# Nanobody mutations at the surface of a RelE/ParE family toxin

The site on this target, a RelE/ParE family toxin of a type II toxin-antitoxin system, posed a mixed chemical problem. Its strands and helices placed aromatic and aliphatic side chains among charged and polar ones, so a binder had to cover nonpolar surface without burying charges unpaired.

Target sequence: MIEIYFSQKAARQIKKLNKEAQKQIKKWKEEMQSLESPNQKGKALKGNLKGLWRYRINDYRLICLNDDKKLTILCLEVGHRKEIYKP

Starting nanobody (VHH): EVQLVESGGGLVQAGGSLRLSCAASGFTFSEVVMTWYRQAPGKEREWVAAITKSRTTFYADSVKGRFTISRDNSKNTVYLQMNSLKPEDTAVYYCNVMSPLGEWFGDDYWGQGTQVTVSS

Predicted starting complex, target first:
């Protein structure tokens, strides 16, 4: 089972979202925990964000670290796609 | 309630080493991911390293191979061994915690940090 942890910053960001968004993030967590690898979803980031991984939940983005051998996701930030992601 | 106390910083020459410590309290230390961040003057706080409860480690590219994160659960302490230090490593270093989703804290808890200054 993939273990998923959130930074205090990410937790604060999630708490500020409406209840429906928080429910969607919890559903995403449950779906990810049933996968065989954290790399089965999301996208590796490039450039000055190299080494990070992005997951998409509707209009929200999670910026994370993951380890596919240890089945771990560390979520560093959560935010709206217009605020968190820049090409 | 949550308390994080960083120590071990100082002034060191480029190429030198330092070992930082972070004493933590107010939560079950053995069940969390511990992290290090740093903040240089005029810059945003940036993530440096993380260690899970199973001791899986993660490092920012800028420190990989030079820094080692470790933890001692009997002392509720996380460490950062910093080798081959460069002037660009100059910053205030902070520890922090990551938790599972069902354990939202509400507020960010930060210690005062420990200053690391690397001279050329």
């Amino acid at each position: 089972m993939i273990e998923i942890y959130f930074s205090q910053k990410a937790a604060r960001q999630i708490k500020k979202l409406n209840k429906e968004a928080q429910k969607q993030i919890k559903k995403w967590k449950e779906e990810m925990q049933s996968l065989e690898s954290p790399n089965q979803k999301g996208k590796a980031l490039k450039g000055n964000l190299k080494g990070l991984w992005r997951y998409r939940i509707n209009d929200y983005r999670l910026i994370c670290l993951n380890d596919d051998k240890k089945l771990t996701i560390l979520c560093l930030e959560v935010g709206h796609r217009k605020e968190i992601y820049k090409p | 309630e949550v308390q994080l106390v960083e120590s071990g910083g100082g002034l060191v020459q480029a190429g030198g080493s330092l070992r930082l410590s972070c004493a933590a309290s107010g939560f079950t230390f053995s069940e969390v991911v511990m992290t290090w961040y740093r903040q240089a003057p005029g810059k945003e706080r940036e993530w440096v390293a993380a260690i899970t409860k199973s001791r899986t480690t993660f490092y920012a590219d800028s420190v990989k191979g030079r820094f080692t994160i470790s933890r001692d659960n009997s002392k509720n302490t996380v460490y950062l061994q910093m080798n081959s230090l460069k002037p660009e490593d100059t910053a205030v270093y902070y520890c922090n915690v990551m938790s599972p989703l069902g354990e939202w804290f509400g507020d960010d808890y930060w210690g005062q940090g420990t200053q690391v200054t690397v001279s050329s």

All structures and binding changes were predicted by computation, and none was measured in the lab. Residues are numbered sequentially along each chain, not by an antibody scheme. Each step mutated the running best, initially the starting nanobody.

Step 1. What happened to predicted binding with K53→N was that it stayed about level. In CDR2, K53 had only grazed target E3 and Y5, and asparagine grazed Y5 alone, so there was probably little to lose. The mutation was not kept.

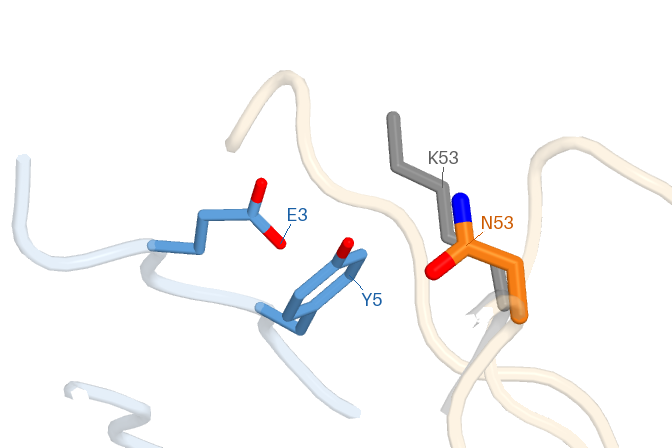
K53→N beside target E3 and Y5, with the old side chain gray, the new one orange and target residues blue. Throughout, dashed lines are the polar contacts of just the one model drawn; the description keeps to bonds found in a majority of the models.

Step 2. Predicted binding with K53→Y/T56→W/V97→Q worsened. Tyrosine 53 found no stable partner, while tryptophan 56 lay against target K70 as threonine had. In CDR3, glutamine 97 exchanged valine's packing against target Q8 for glancing contacts with F6, S7 and Q8. No single mutation could be blamed, and all were dropped.

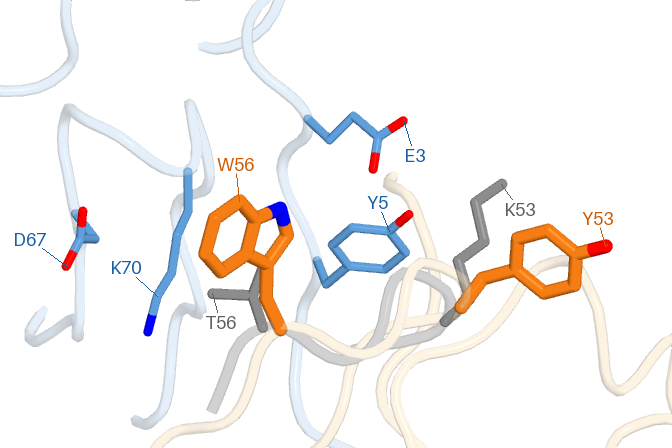
T56→W and K53→Y with target E3, Y5, D67 and K70.

Step 3. With V33→I/T52→D/T56→H, the running best remained the better predicted binder and was retained. Position 33 in CDR1 still met target Y5 and L74, and position 56 still met K70. Aspartate 52 lost threonine's faint contact with target T72, and binder F58 lost its packing against target N66. These small changes did not reveal a clear cause.

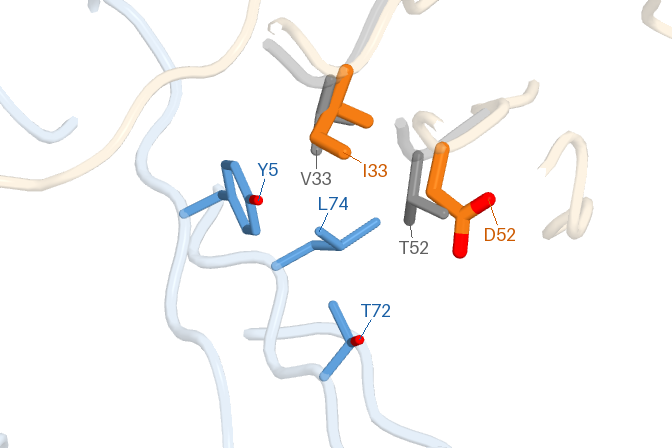
V33→I and T52→D with target Y5, T72 and L74.

Step 4. What P100→K did to predicted binding was to raise it. Lysine preserved this CDR3 position's packing against target Y5 and added a salt bridge to E3 on the same strand, while binder D108 gained packing against target R12. Lysine probably suited the spot because its hydrocarbon stem could lie on the ring while its amine reached the acid. The mutation was carried forward.

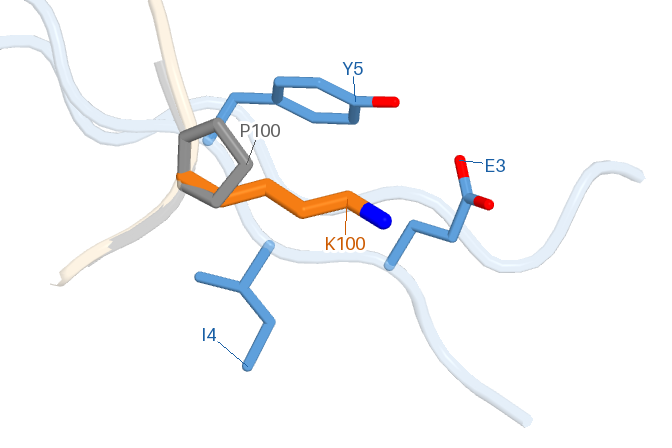
P100→K with target E3, I4 and Y5.

Step 5. Modelled binding with M98→F held. The CDR3 methionine had lain across target Y5, F6, S7, L74, C75 and L76, and phenylalanine covered all but C75, with minor gains and losses elsewhere. This strand surface appeared to accept either large nonpolar side chain. Methionine stayed.

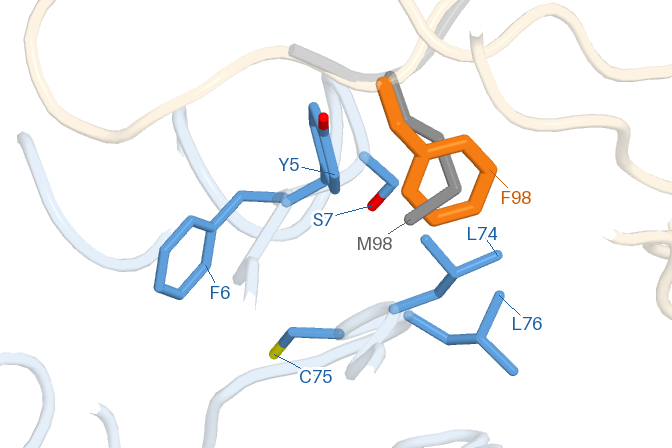
M98→F with target Y5, F6, S7, L74, C75 and L76.

Step 6. With T56→S, the running best was matched as a predicted binder. Serine stayed against target K70 and added a hydrogen bond to D67, but binder V97 and D108 lost their packing against target Q8 and R12, respectively. These changes may have offset each other, and serine was not adopted.

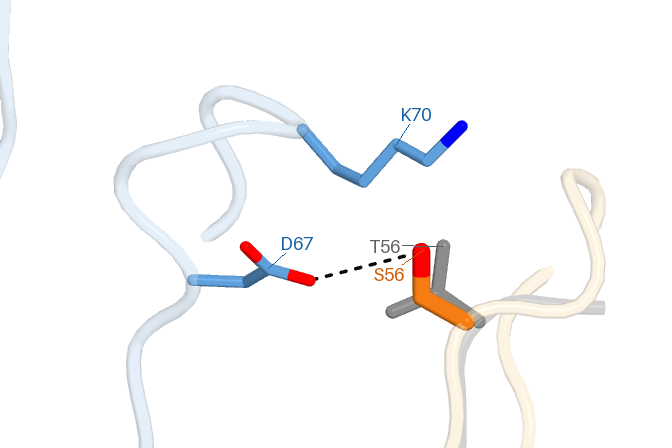
T56→S with target D67 and K70.

Step 7. What N96→S did to computed binding was negligible. At the base of CDR3, serine formed a hydrogen bond to target Q8, which asparagine only brushed in the running best. Such a bond may gain little when it replaces one to water. Asparagine remained.

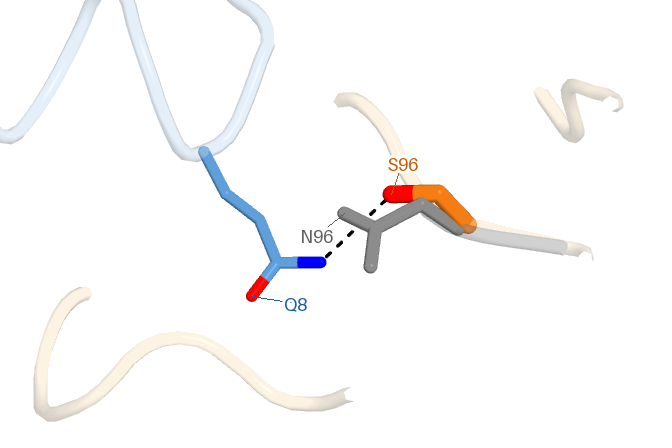
N96→S with target Q8.

Step 8. Predicted binding with V97→I/S99→E/Y109→M worsened. Isoleucine 97 met target Q8 more loosely than valine had, and position 109 remained marginal. Glutamate 99 preserved the main-chain hydrogen bond to target F6. Binder L101 gained a backbone hydrogen bond to target K29, while D108 lost packing against target R12. The cause was unresolved, and the set was discarded.

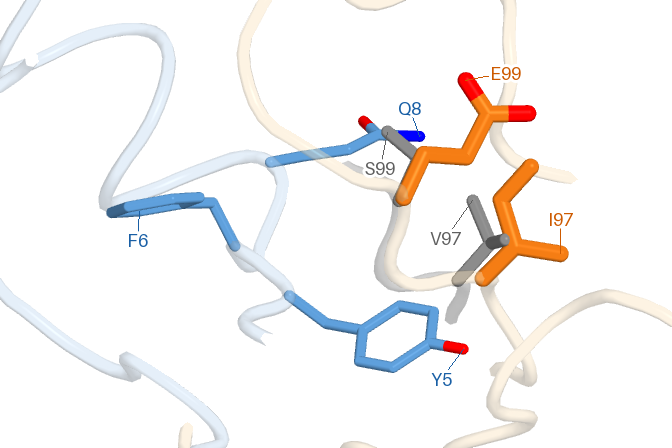
V97→I and S99→E with target Y5, F6 and Q8.

Step 9. With A50→L/F58→L/Y109→L, the running best remained by far the better predicted binder. In CDR2, leucine 50 pressed closer to target L74, but leucine 58 only skimmed L65 and L74, where phenylalanine had covered L65, N66, D67 and L74. Position 109 stayed peripheral. Binder W47 and M98 also lost packing against target L76, and M98 against C75. This suggested a general loosening from the strands, although no mutation was isolated. None was kept.

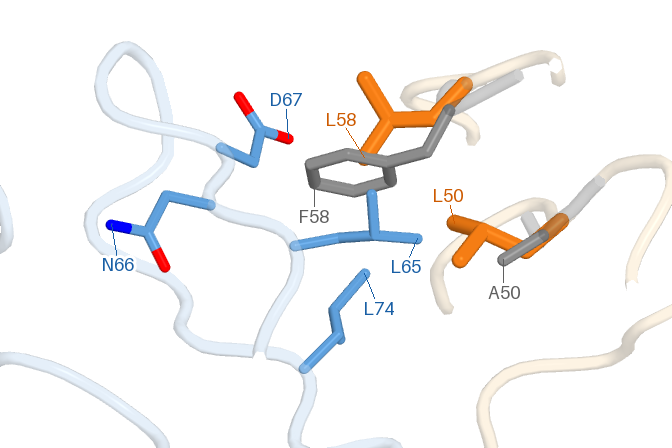
F58→L and A50→L with target L65, N66, D67 and L74.

Step 10. What happened with F105→Y was that expected binding stayed put. The CDR3 phenylalanine had rested on target Q8, whereas tyrosine made no lasting contact, implying that this packing contributed little. Phenylalanine was retained.

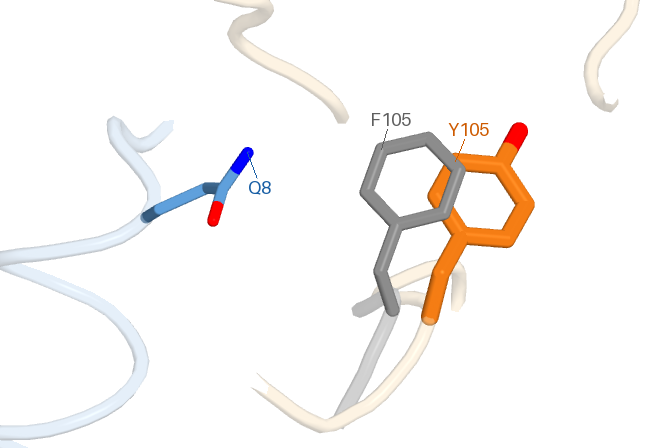
F105→Y with target Q8.

Step 11. Predicted binding with L101→W improved. The CDR3 leucine had contacted target F6 and K29, and tryptophan additionally reached the helical residues I14, I25 and K26. The larger ring probably filled more of a hydrophobic pocket between strand and helices, bordered by lysine stems. Although binder D108 lost packing against target R12, this design became the running best.

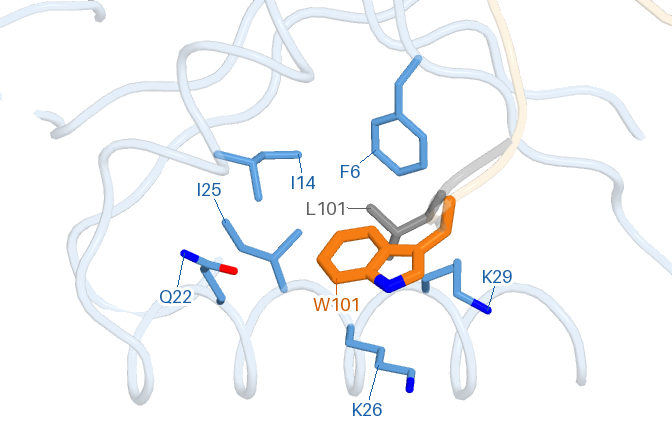
L101→W with target F6, I14, Q22, I25, K26 and K29.

Step 12. With M98→V/W101→Y/W104→V, the running best was left a much stronger predicted binder and was retained. These mutations shrank the CDR3 side chains that had covered the target's strands, its pocket and its helical residues A11, I14 and K15, respectively. The variant could not be placed reliably on the target, so lost nonpolar coverage was only a plausible explanation.

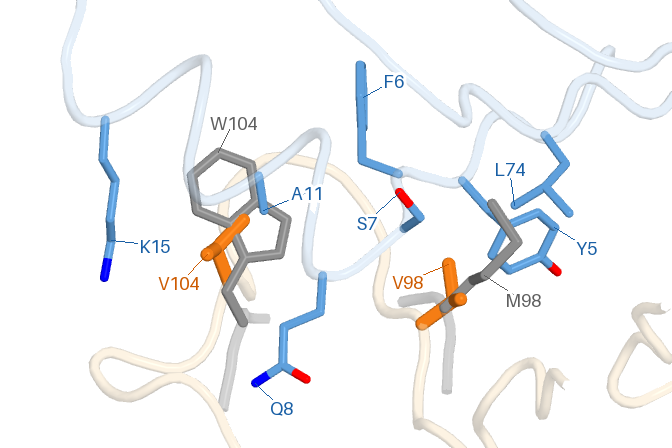
M98→V and W104→V with target Y5, F6, S7, Q8, A11, K15 and L74.

Step 13. What E31→R/G106→A/Y109→F did to modelled binding was to increase it. Phenylalanine 109 kept tyrosine's packing against target Q8 and added a backbone hydrogen bond to it. Positions 31 in CDR1 and 106 in CDR3 still only grazed target Y5 and K15, respectively. The gain could not be assigned to one mutation, and all three were carried forward.

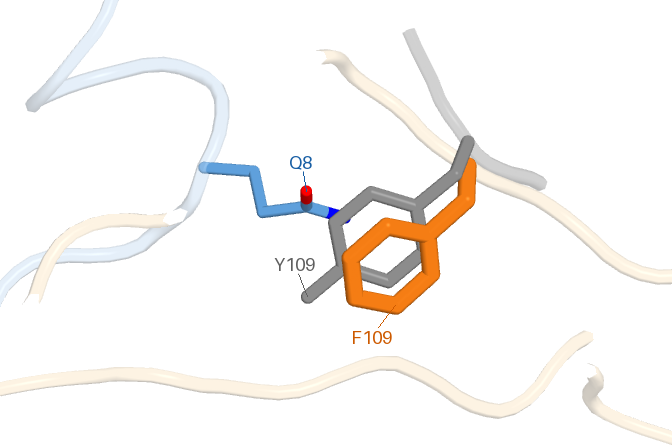
Y109→F with target Q8.

Step 14. Computed binding with R31→K held. Both side chains were positively charged and made only fleeting contact with target Y5, consistent with a conservative exchange at the rim. Arginine stayed.

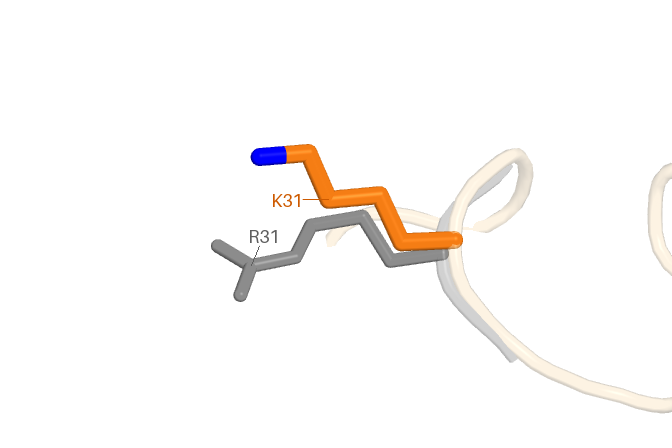
R31→K, with no target residue close enough to be drawn.

Step 15. With V97→T, the running best was equalled as a predicted binder. Valine's packing against target Q8 gave way to light contacts with S7 and Q8. Threonine's similar size and branching may have made it tolerable, but it was not adopted.

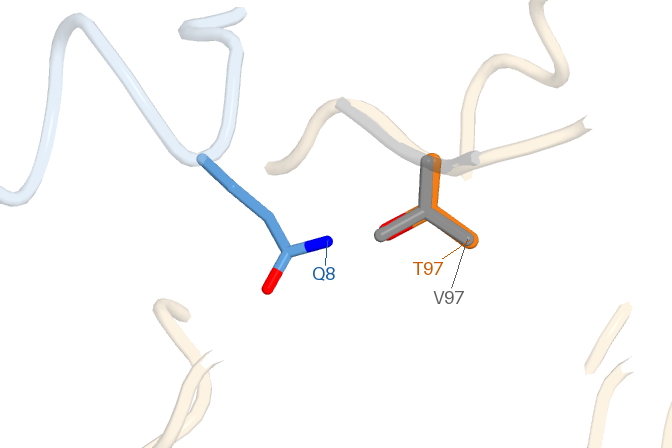
V97→T with target Q8.

Step 16. What happened with W101→R was that predicted binding fell sharply. Arginine sustained none of tryptophan's contacts with target F6, I14, I25, K26 and K29, and binder W104 lost its hold on target F6, A11 and I14. A new salt bridge from binder K53 to target E3 did not compensate. A positive charge was probably ill suited to a nonpolar pocket edged with lysines, and tryptophan remained.

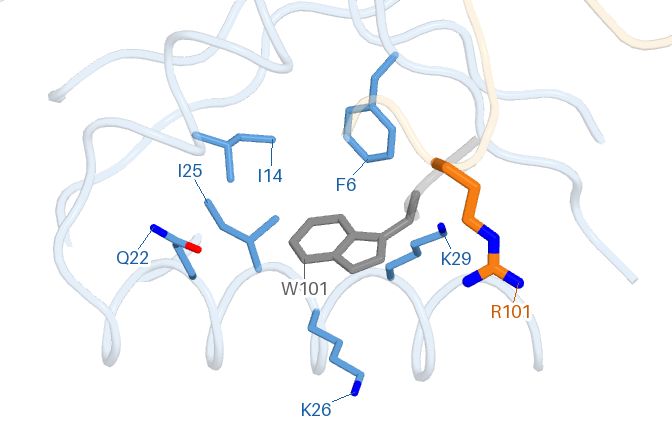
W101→R with target F6, I14, Q22, I25, K26 and K29.

Step 17. Expected binding with D108→Y held. The CDR3 aspartate's salt bridge to target R12 was replaced by packing against Q8 and R12, apparently an even trade. Aspartate was kept.

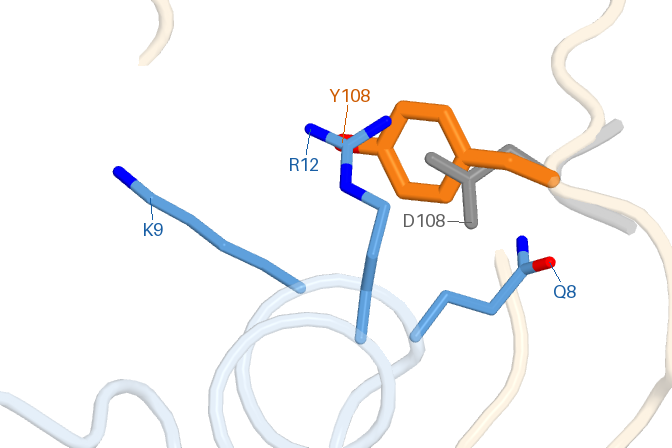
D108→Y with target Q8, K9 and R12.

Step 18. With F58→M, the running best remained the better predicted binder. Methionine reached the same target residues, L65, N66, D67, T72 and L74, but binder K100 lost its salt bridge to target E3. A rigid, flat ring may have seated the nanobody better than a flexible chain. The mutation was dropped.

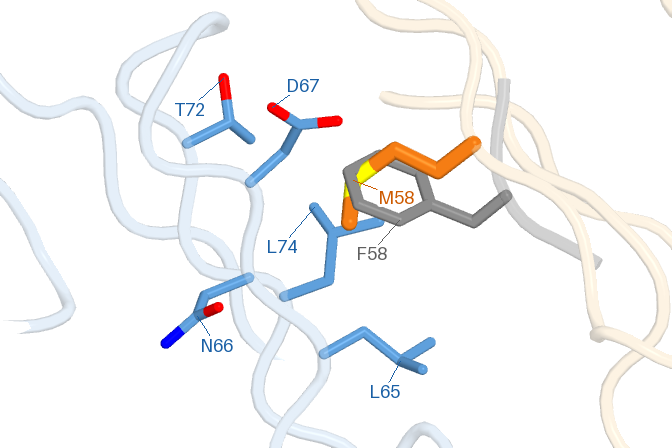
F58→M with target L65, N66, D67, T72 and L74.

Step 19. What F109→Y did to predicted binding was to leave it about unchanged. The restored tyrosine lost both the packing and the backbone hydrogen bond with target Q8. The gain in step 13 therefore probably owed more to position 31, position 106 or both, though their contacts did not explain it. Phenylalanine stayed.

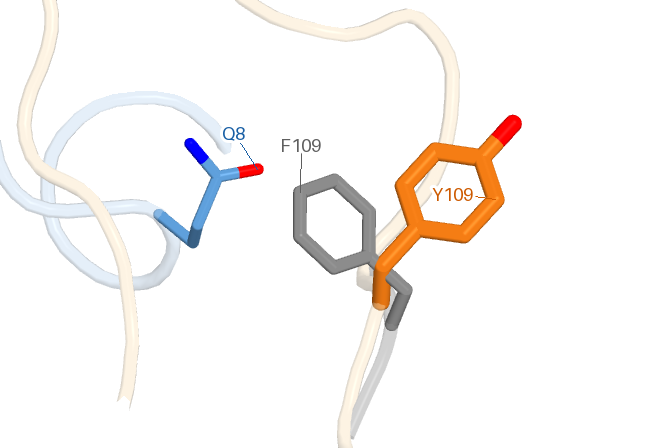
F109→Y with target Q8.

The best design overall came from step 13 and carried E31→R/P100→K/L101→W/G106→A/Y109→F. It was predicted to bind far better than the starting nanobody, and its interface was modelled with confidence.

Final sequence: EVQLVESGGGLVQAGGSLRLSCAASGFTFSRVVMTWYRQAPGKEREWVAAITKSRTTFYADSVKGRFTISRDNSKNTVYLQMNSLKPEDTAVYYCNVMSKWGEWFADDFWGQGTQVTVSS

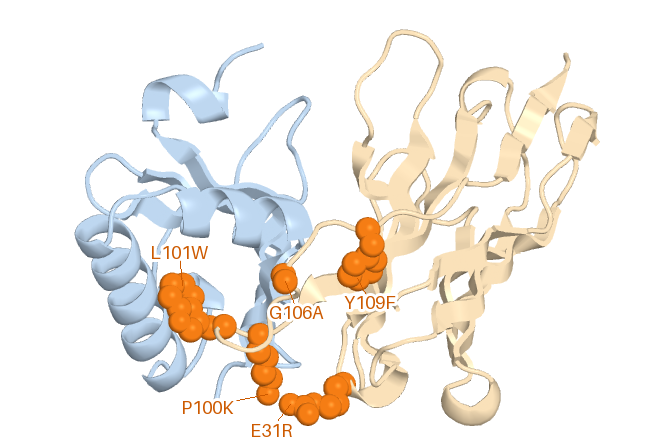
The whole final complex, with the target pale blue, the binder pale orange and side chains that differ from the start as orange spheres.

The predictions favored a broad nonpolar interface built mainly from CDR3. Its best-supported features were tryptophan at binder position 101, against target F6, I14 and I25, and lysine at 100, lying on target Y5 and pairing with E3. On the target's strands, the models preferred phenylalanine at binder position 58 and accepted methionine or phenylalanine at 98. Binder W47 and W104 and the main-chain hydrogen bond at 99 also formed part of the interface, although none was tested alone. Positions 53, 56, 96, 97, 105, 108 and 109 tolerated the single mutations tried, and 31 accepted either arginine or lysine. The predictions argued against a positive charge at 101, replacing the ring at 58 with a nonaromatic chain, and shrinking 98, 101 and 104 together.